# Substitutions in a minibinder against a thiamine-binding protein domain

The target is Thiamine-binding protein domain-containing protein.

Target sequence: MNISAELSFYPFTDDFKPPVRDVIKHLEQQPGVDVRPNRISTQVFGSFDDVTAAIDATMRWSFERYDSCVFVTKIMNGDRSPKD

Starting binder sequence: GIVRIEMGLTPEALRRLARENPEFADLALRYAAKAEPEDVYVTVMFDAEKVSPEEVVAAFEKIVERDRRQYGKSEEEAELLVALFKALLARALQ

Predicted structure:
Amino acid sequence: MNISAELSFYPFTDDFKPPVRDVIKHLEQQPGVDVRPNRISTQVFGSFDDVTAAIDATMRWSFERYDSCVFVTKIMNGDRSPKD
Amino acid sequence: GIVRIEMGLTPEALRRLARENPEFADLALRYAAKAEPEDVYVTVMFDAEKVSPEEVVAAFEKIVERDRRQYGKSEEEAELLVALFKALLARALQ
């Protein structure tokens, strides 16, 4: 089962572009995910397990390196089955 | 430590949240009435030792406003989501 996620990383620093690029690069290195950065956010596609593991690993990596940051993650069901 | 605020934003999840949390049930139910049914789960994570609650709220507000403008959501829907997040954040930091 594949899902879609939208990851937003908000570092509280004036020079925010390098941390944003580093976070995206780290996320792209995680197994099993298709990462598509855009102007609004970073989209992540793959199995539920791979996407959630990739996001978790990237957040832990980031919290070890950046003092003031916030992650906001939206997870959307990629399953097209009828609902209710 | 790392704080994680999780919000299931489907109508079913919001109704459950309202039943389990009377003090912000009105916010959850009002948001459920405005939100489109969708399989959306939102997680906000930060290190409480390094980021203040005010900074987290400000970042969340910016992201909600960005999304409102990009996806055509109403101002009321955005305000309710921010209010709900603030309530959940306050609970989590007690």

All structures and outcomes described here are computed predictions, not laboratory measurements.

Variant 1. D39G removes the side chain of a binder loop residue that rests against target N77 and hydrogen-bonds to it, including backbone to backbone. The substitution is predicted to be neutral, and the starting design remains the parent sequence. G39 loses the N77 contacts and only grazes target M76, while binder V40 gains contact with target K74. Either the lost bonds contribute little or the new packing offsets them.

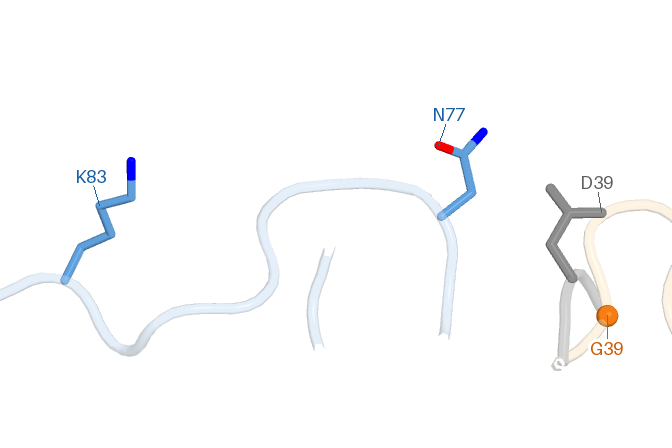
Binder D39G near target N77 and K83, with the old side chain in gray, the new residue in orange and target residues in blue. Each close-up shows one of several predicted models, with close polar atoms joined by dashes; the discussion ignores those that don't recur across predictions.

Variant 2. K62I replaces a lysine in binder helix 3 that both lies against target Y10 and hydrogen-bonds to it. The variant performs about as well as the parent sequence in silico and is not kept. Isoleucine still touches Y10 but cannot form the bond, which suggests that nonpolar contact is enough here.

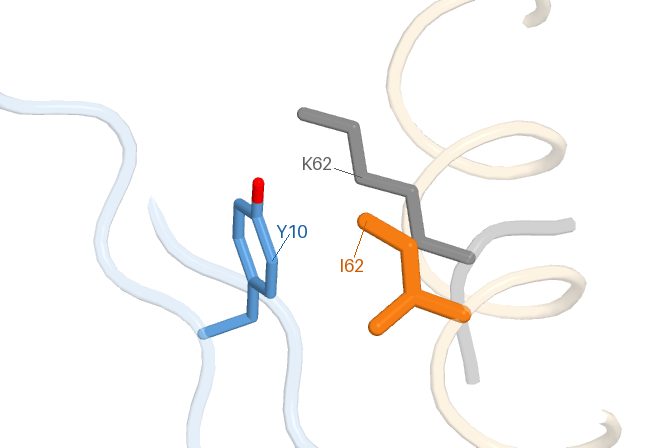
Binder K62I beside target Y10.

Variant 3. M45Y/F46V/A59R alters binder strand 2 and helix 3. On the strand, M45 touches target M59 and F63 and pairs its backbone with target F71, while F46 meets target V70. On the helix, A59 sits against target Y10 and F12. The combination is predicted to be strongly deleterious and is discarded. The binder can no longer be placed reliably on the target, so its new contacts are unknown. Crowding at 45 or 59 and lost packing at 46 are all plausible causes.

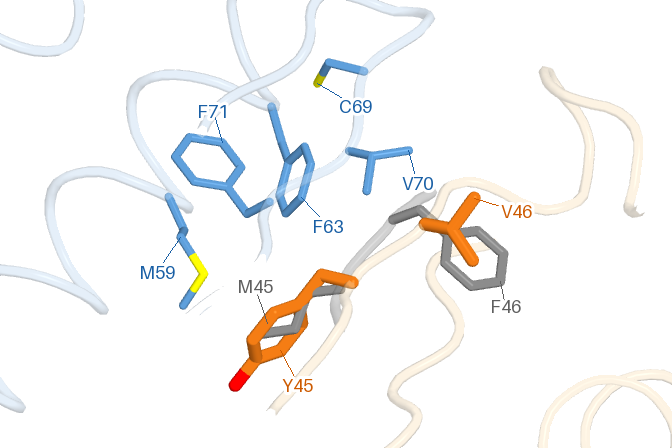
Binder M45Y/F46V with target M59, F63, C69, V70 and F71.

Variant 4. M45R/K50I/A59G changes the same methionine and alanine, along with binder loop residue K50, which touches target D67 and bonds through its backbone to target S68. This is a far poorer predicted binder, and the parent sequence stands. Again there is no trustworthy arrangement of the complex to inspect. Arginine may bring charge into a nonpolar patch, glycine may loosen the helix, and isoleucine may suit the loop poorly, but these effects cannot be separated.

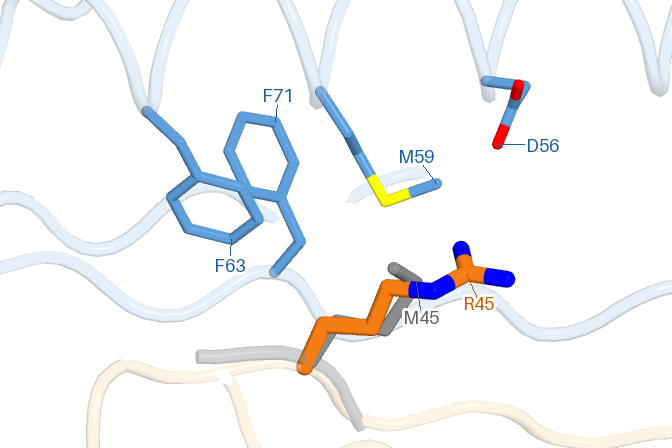
Binder M45R with target D56, M59, F63 and F71.

Variant 5. I2V shortens a side chain in binder strand 1 that leans on target F63. Predicted binding is essentially unchanged, so I2 stays. Valine still reaches the aromatic ring, and the extra carbon of isoleucine appears dispensable.

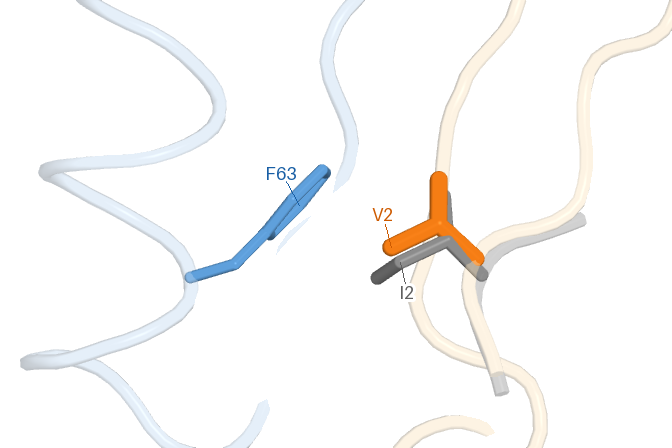
Binder I2V beside target F63.

Variant 6. Y41L changes a residue in binder strand 2 whose contact with the target is a backbone hydrogen bond to I75. The substitution is predicted to improve binding and enters the parent sequence. L41 keeps that bond and also nestles against I75. Elsewhere, binder E38 gains a backbone bond with target N77, and binder F60 meets target V72. Leucine probably fits the aliphatic I75 better than tyrosine does, adding hydrophobic contact to the existing strand pairing.

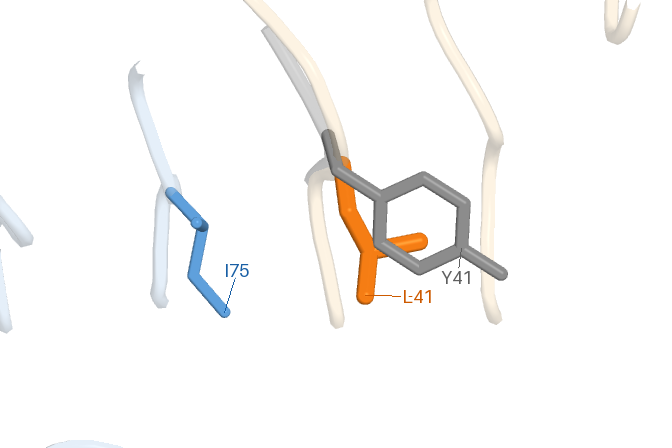
Binder Y41L beside target I75.

Variant 7. M45A trims the binder methionine that lies against target M59 and F63 to a methyl group. It is predicted to be neutral and is not adopted on its own. A45 retains both contacts and the backbone bond to target F71, so a long side chain seems unnecessary. Binder R66 gains a salt bridge with target E6 and binder K73 is no longer near the like-charged target K74, but the E38 and F60 contacts from variant 6 disappear.

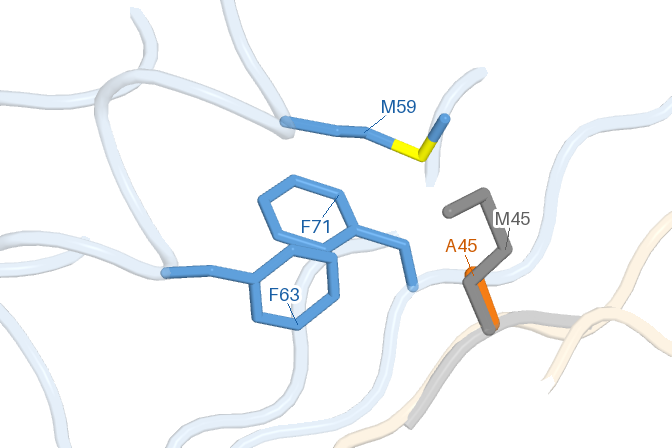
Binder M45A with target M59, F63 and F71.

Variant 8. M45A/E55Q/I63N combines that trim with substitutions in binder helix 3, where E55 touches target F12 and I63 lies against target S8, Y10 and V72. The variant outperforms the parent sequence in silico, and all three substitutions carry forward. A45 and Q55 keep their predecessors' contacts. N63 stays against Y10 and V72 and adds hydrogen bonds to target S8, Y10 and K74. Binder R66 forms a salt bridge with target E6, though it also nears the positive K74. An amide may suit this partly polar surface better than isoleucine does. Because M45A alone is neutral, the gain probably involves the helix substitutions, but neither is tested alone.

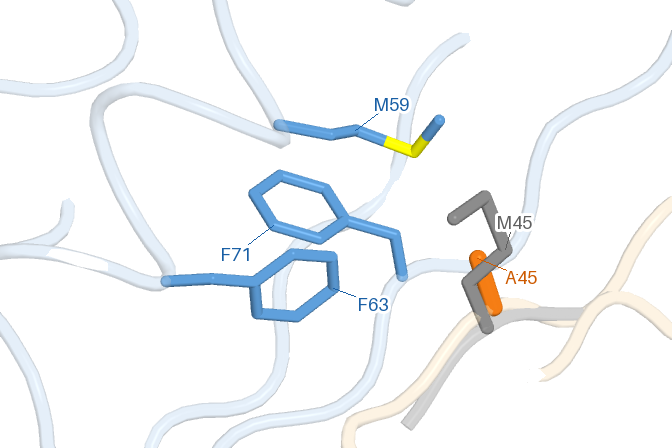
Binder M45A, one of this variant's substitutions, with target M59, F63 and F71.

Variant 9. Q70I puts a hydrophobic side chain in binder helix 3 where glutamine touches target I40. The variant is level with the parent sequence by the score and is set aside. I70 makes the same contact and adds no other, so greater hydrophobicity seems to offer little here.

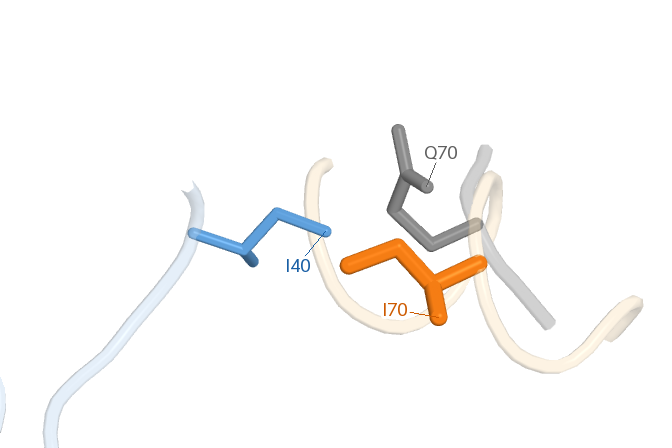
Binder Q70I beside target I40.

Variant 10. N63H replaces the binder asparagine that hydrogen-bonds to target S8, Y10 and K74 and touches Y10 and V72. The predicted effect is neutral, and N63 is retained. Histidine preserves the packing but loses the hydrogen bonds. Binder R66 gives up its salt bridge with target E6, while binder D39 gains one with target K74. The asparagine's bonds may therefore be replaceable, which cautions against crediting them for variant 8.

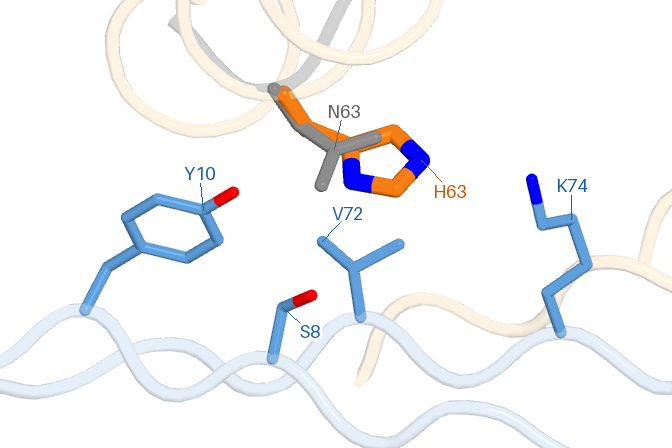
Binder N63H among target S8, Y10, V72 and K74.

Variant 11. Q55E/R66K/K86E restores the binder glutamate next to target F12 and reverses a charge in helix 4, where K86 has no lasting target contact. It also replaces binder R66, which pairs with target E6, touches target I40, and hydrogen-bonds to target S8 and the I40 backbone. Together the substitutions leave predicted binding about the same, and none is kept. E55 still touches F12, and E86 stays off the target. K66 keeps the salt bridge and lies against target I40 and S41 without the hydrogen bonds. Those bonds may be dispensable, although new contacts from binder D39 to target K74 and from binder A59 to F12 could mask a cost.

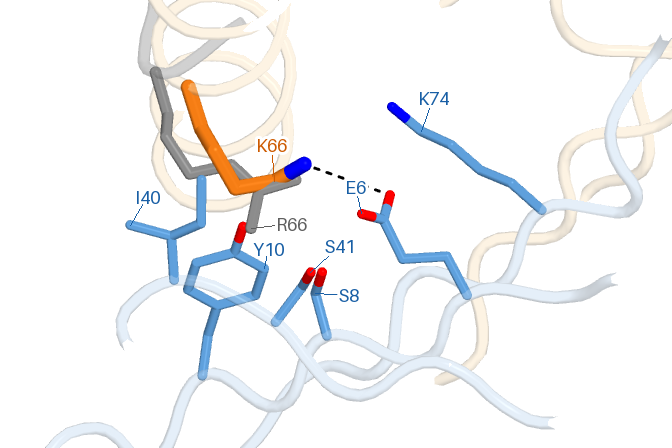
Binder R66K with target E6, S8, Y10, I40, S41 and K74.

Variant 12. N63A removes the binder amide that bonds to target S8, Y10 and K74. The variant is neither a better nor a poorer predicted binder, so the parent sequence is unchanged. A63 still contacts target Y10 and V72 and bonds to Y10 through its backbone. Binder R66 loses its links to target E6 and S8, while binder L9 and D39 engage target K74 and binder V40 meets target I75. As with histidine, adjustments elsewhere may compensate. If position 63 contributes to the gain in variant 8, removing isoleucine could matter more than installing asparagine.

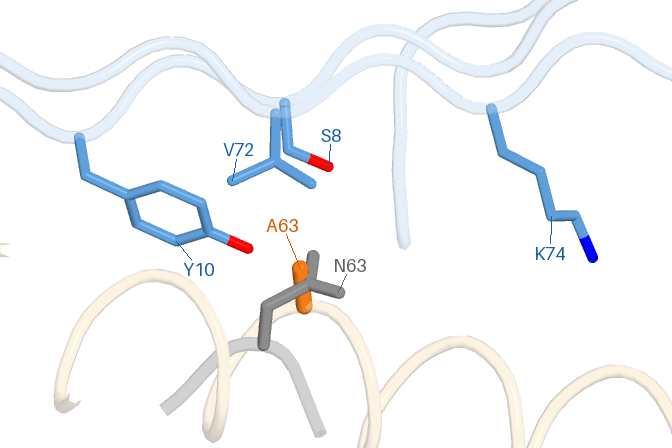
Binder N63A among target S8, Y10, V72 and K74.

Variant 13. V51T swaps a methyl group for a hydroxyl in a binder loop residue that sits against target F12 and S68. The substitution is predicted to be beneficial and joins the parent sequence. T51 trades that packing for hydrogen bonds to S68 and the backbone of target C69. Nearby, binder K50 now bonds to the backbones of target F63 and Y66, and binder Q55 bonds to S68. Threonine has nearly the shape of valine, so it probably satisfies these polar groups without crowding and helps its neighbors settle against the target loop.

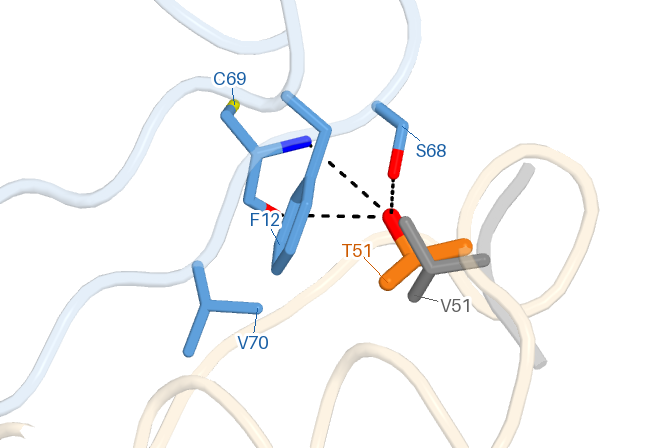
Binder V51T with target F12, S68, C69 and V70.

Variant 14. G8P places proline in binder strand 1, at a glycine with no persistent target contact. It is predicted to be neutral and is left out. P8 does not engage the target either. Proline often disrupts strands, and the contacts do not explain why it is tolerated here.

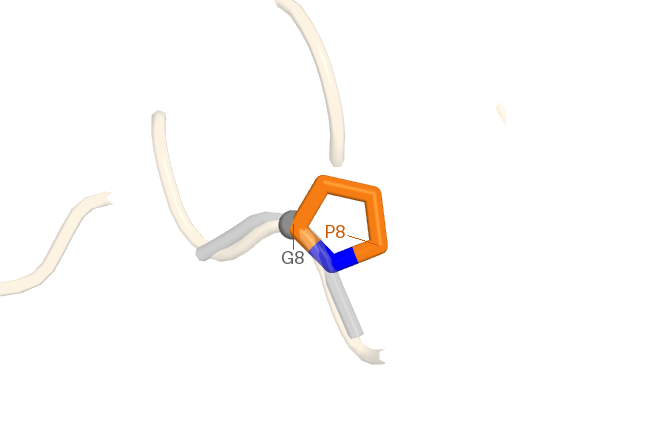
Binder G8P, with no target residue close enough to be drawn.

Variant 15. R4E reverses the charge of a residue in binder strand 1 that forms a salt bridge with target D56 but also lies near the positive target R60. The variant roughly matches the parent sequence in silico, and R4 stays. E4 loses the bridge and sits close to the negative D56. Either charge meets a like-charged neighbor, which may be why neither is preferred.

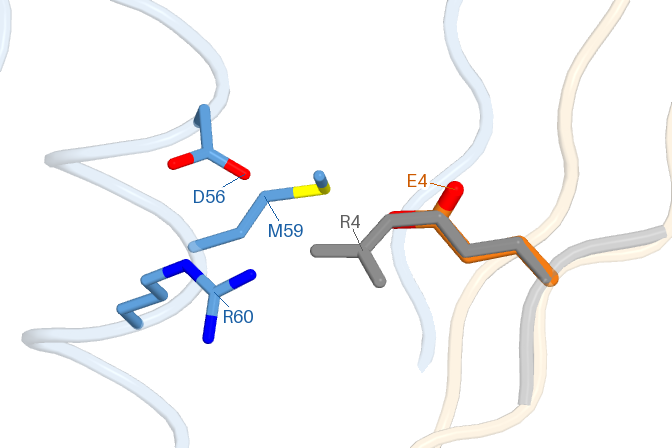
Binder R4E with target D56, M59 and R60.

Variant 16. V44Y introduces a large aromatic side chain in binder strand 2, where valine rests on target V72. The substitution is predicted to impair binding and is rejected. Y44 still touches V72, but binder A45 loses contact with target F63, binder A59 parts from target F12, and binder K50 loses its bond to the target Y66 backbone. These scattered losses suggest that the ring wedges the surfaces apart.

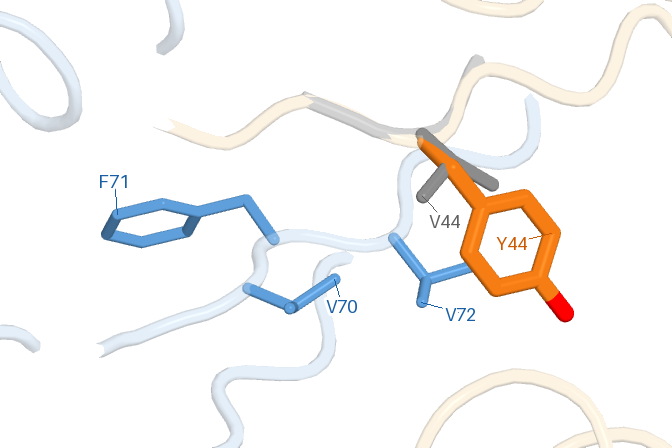
Binder V44Y with target V70, F71 and V72.

The best design overall is variant 13, which carries Y41L/M45A/V51T/E55Q/I63N. It is a far better predicted binder than the starting design, and its interface is modelled with confidence.

Final binder sequence: GIVRIEMGLTPEALRRLARENPEFADLALRYAAKAEPEDVLVTVAFDAEKTSPEQVVAAFEKNVERDRRQYGKSEEEAELLVALFKALLARALQ

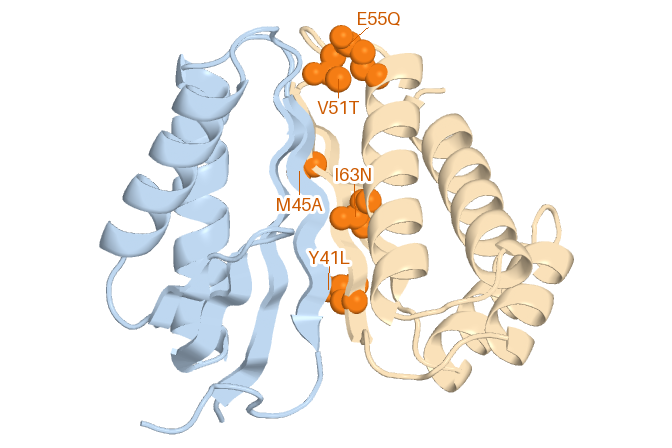
The whole final complex, with the target in pale blue, the binder in pale orange and the side chains that differ from the start as orange spheres.

Against this target, the predictions favor a binder whose strand 2 pairs its backbone with target F71, T73 and I75, through binder positions 45, 43, 41 and 40. Small or medium aliphatic side chains suit this strand: leucine at 41 against target I75, valine at 44 against target V72, and alanine or methionine at 45 against target M59 and F63. In the following loop, they favor threonine at 51, whose hydroxyl can reach target S68 and the C69 backbone.

Binder helix 3 supplies the other main contact surface. The favored design has glutamine at 55 and alanine at 59 near target F12, and asparagine at 63 over target Y10 and V72, though histidine or alanine at 63 does about as well. Binder positions 2, 4, 8, 39, 62 and 70 tolerate the substitutions tried without predicted gain, and lysine at 66 is tolerated in combination.

The predictions argue against a bulky ring at binder position 44. They argue most strongly against the combinations that put tyrosine or arginine at 45 while also replacing A59 and either F46 or K50, although no single substitution in those sets can be blamed.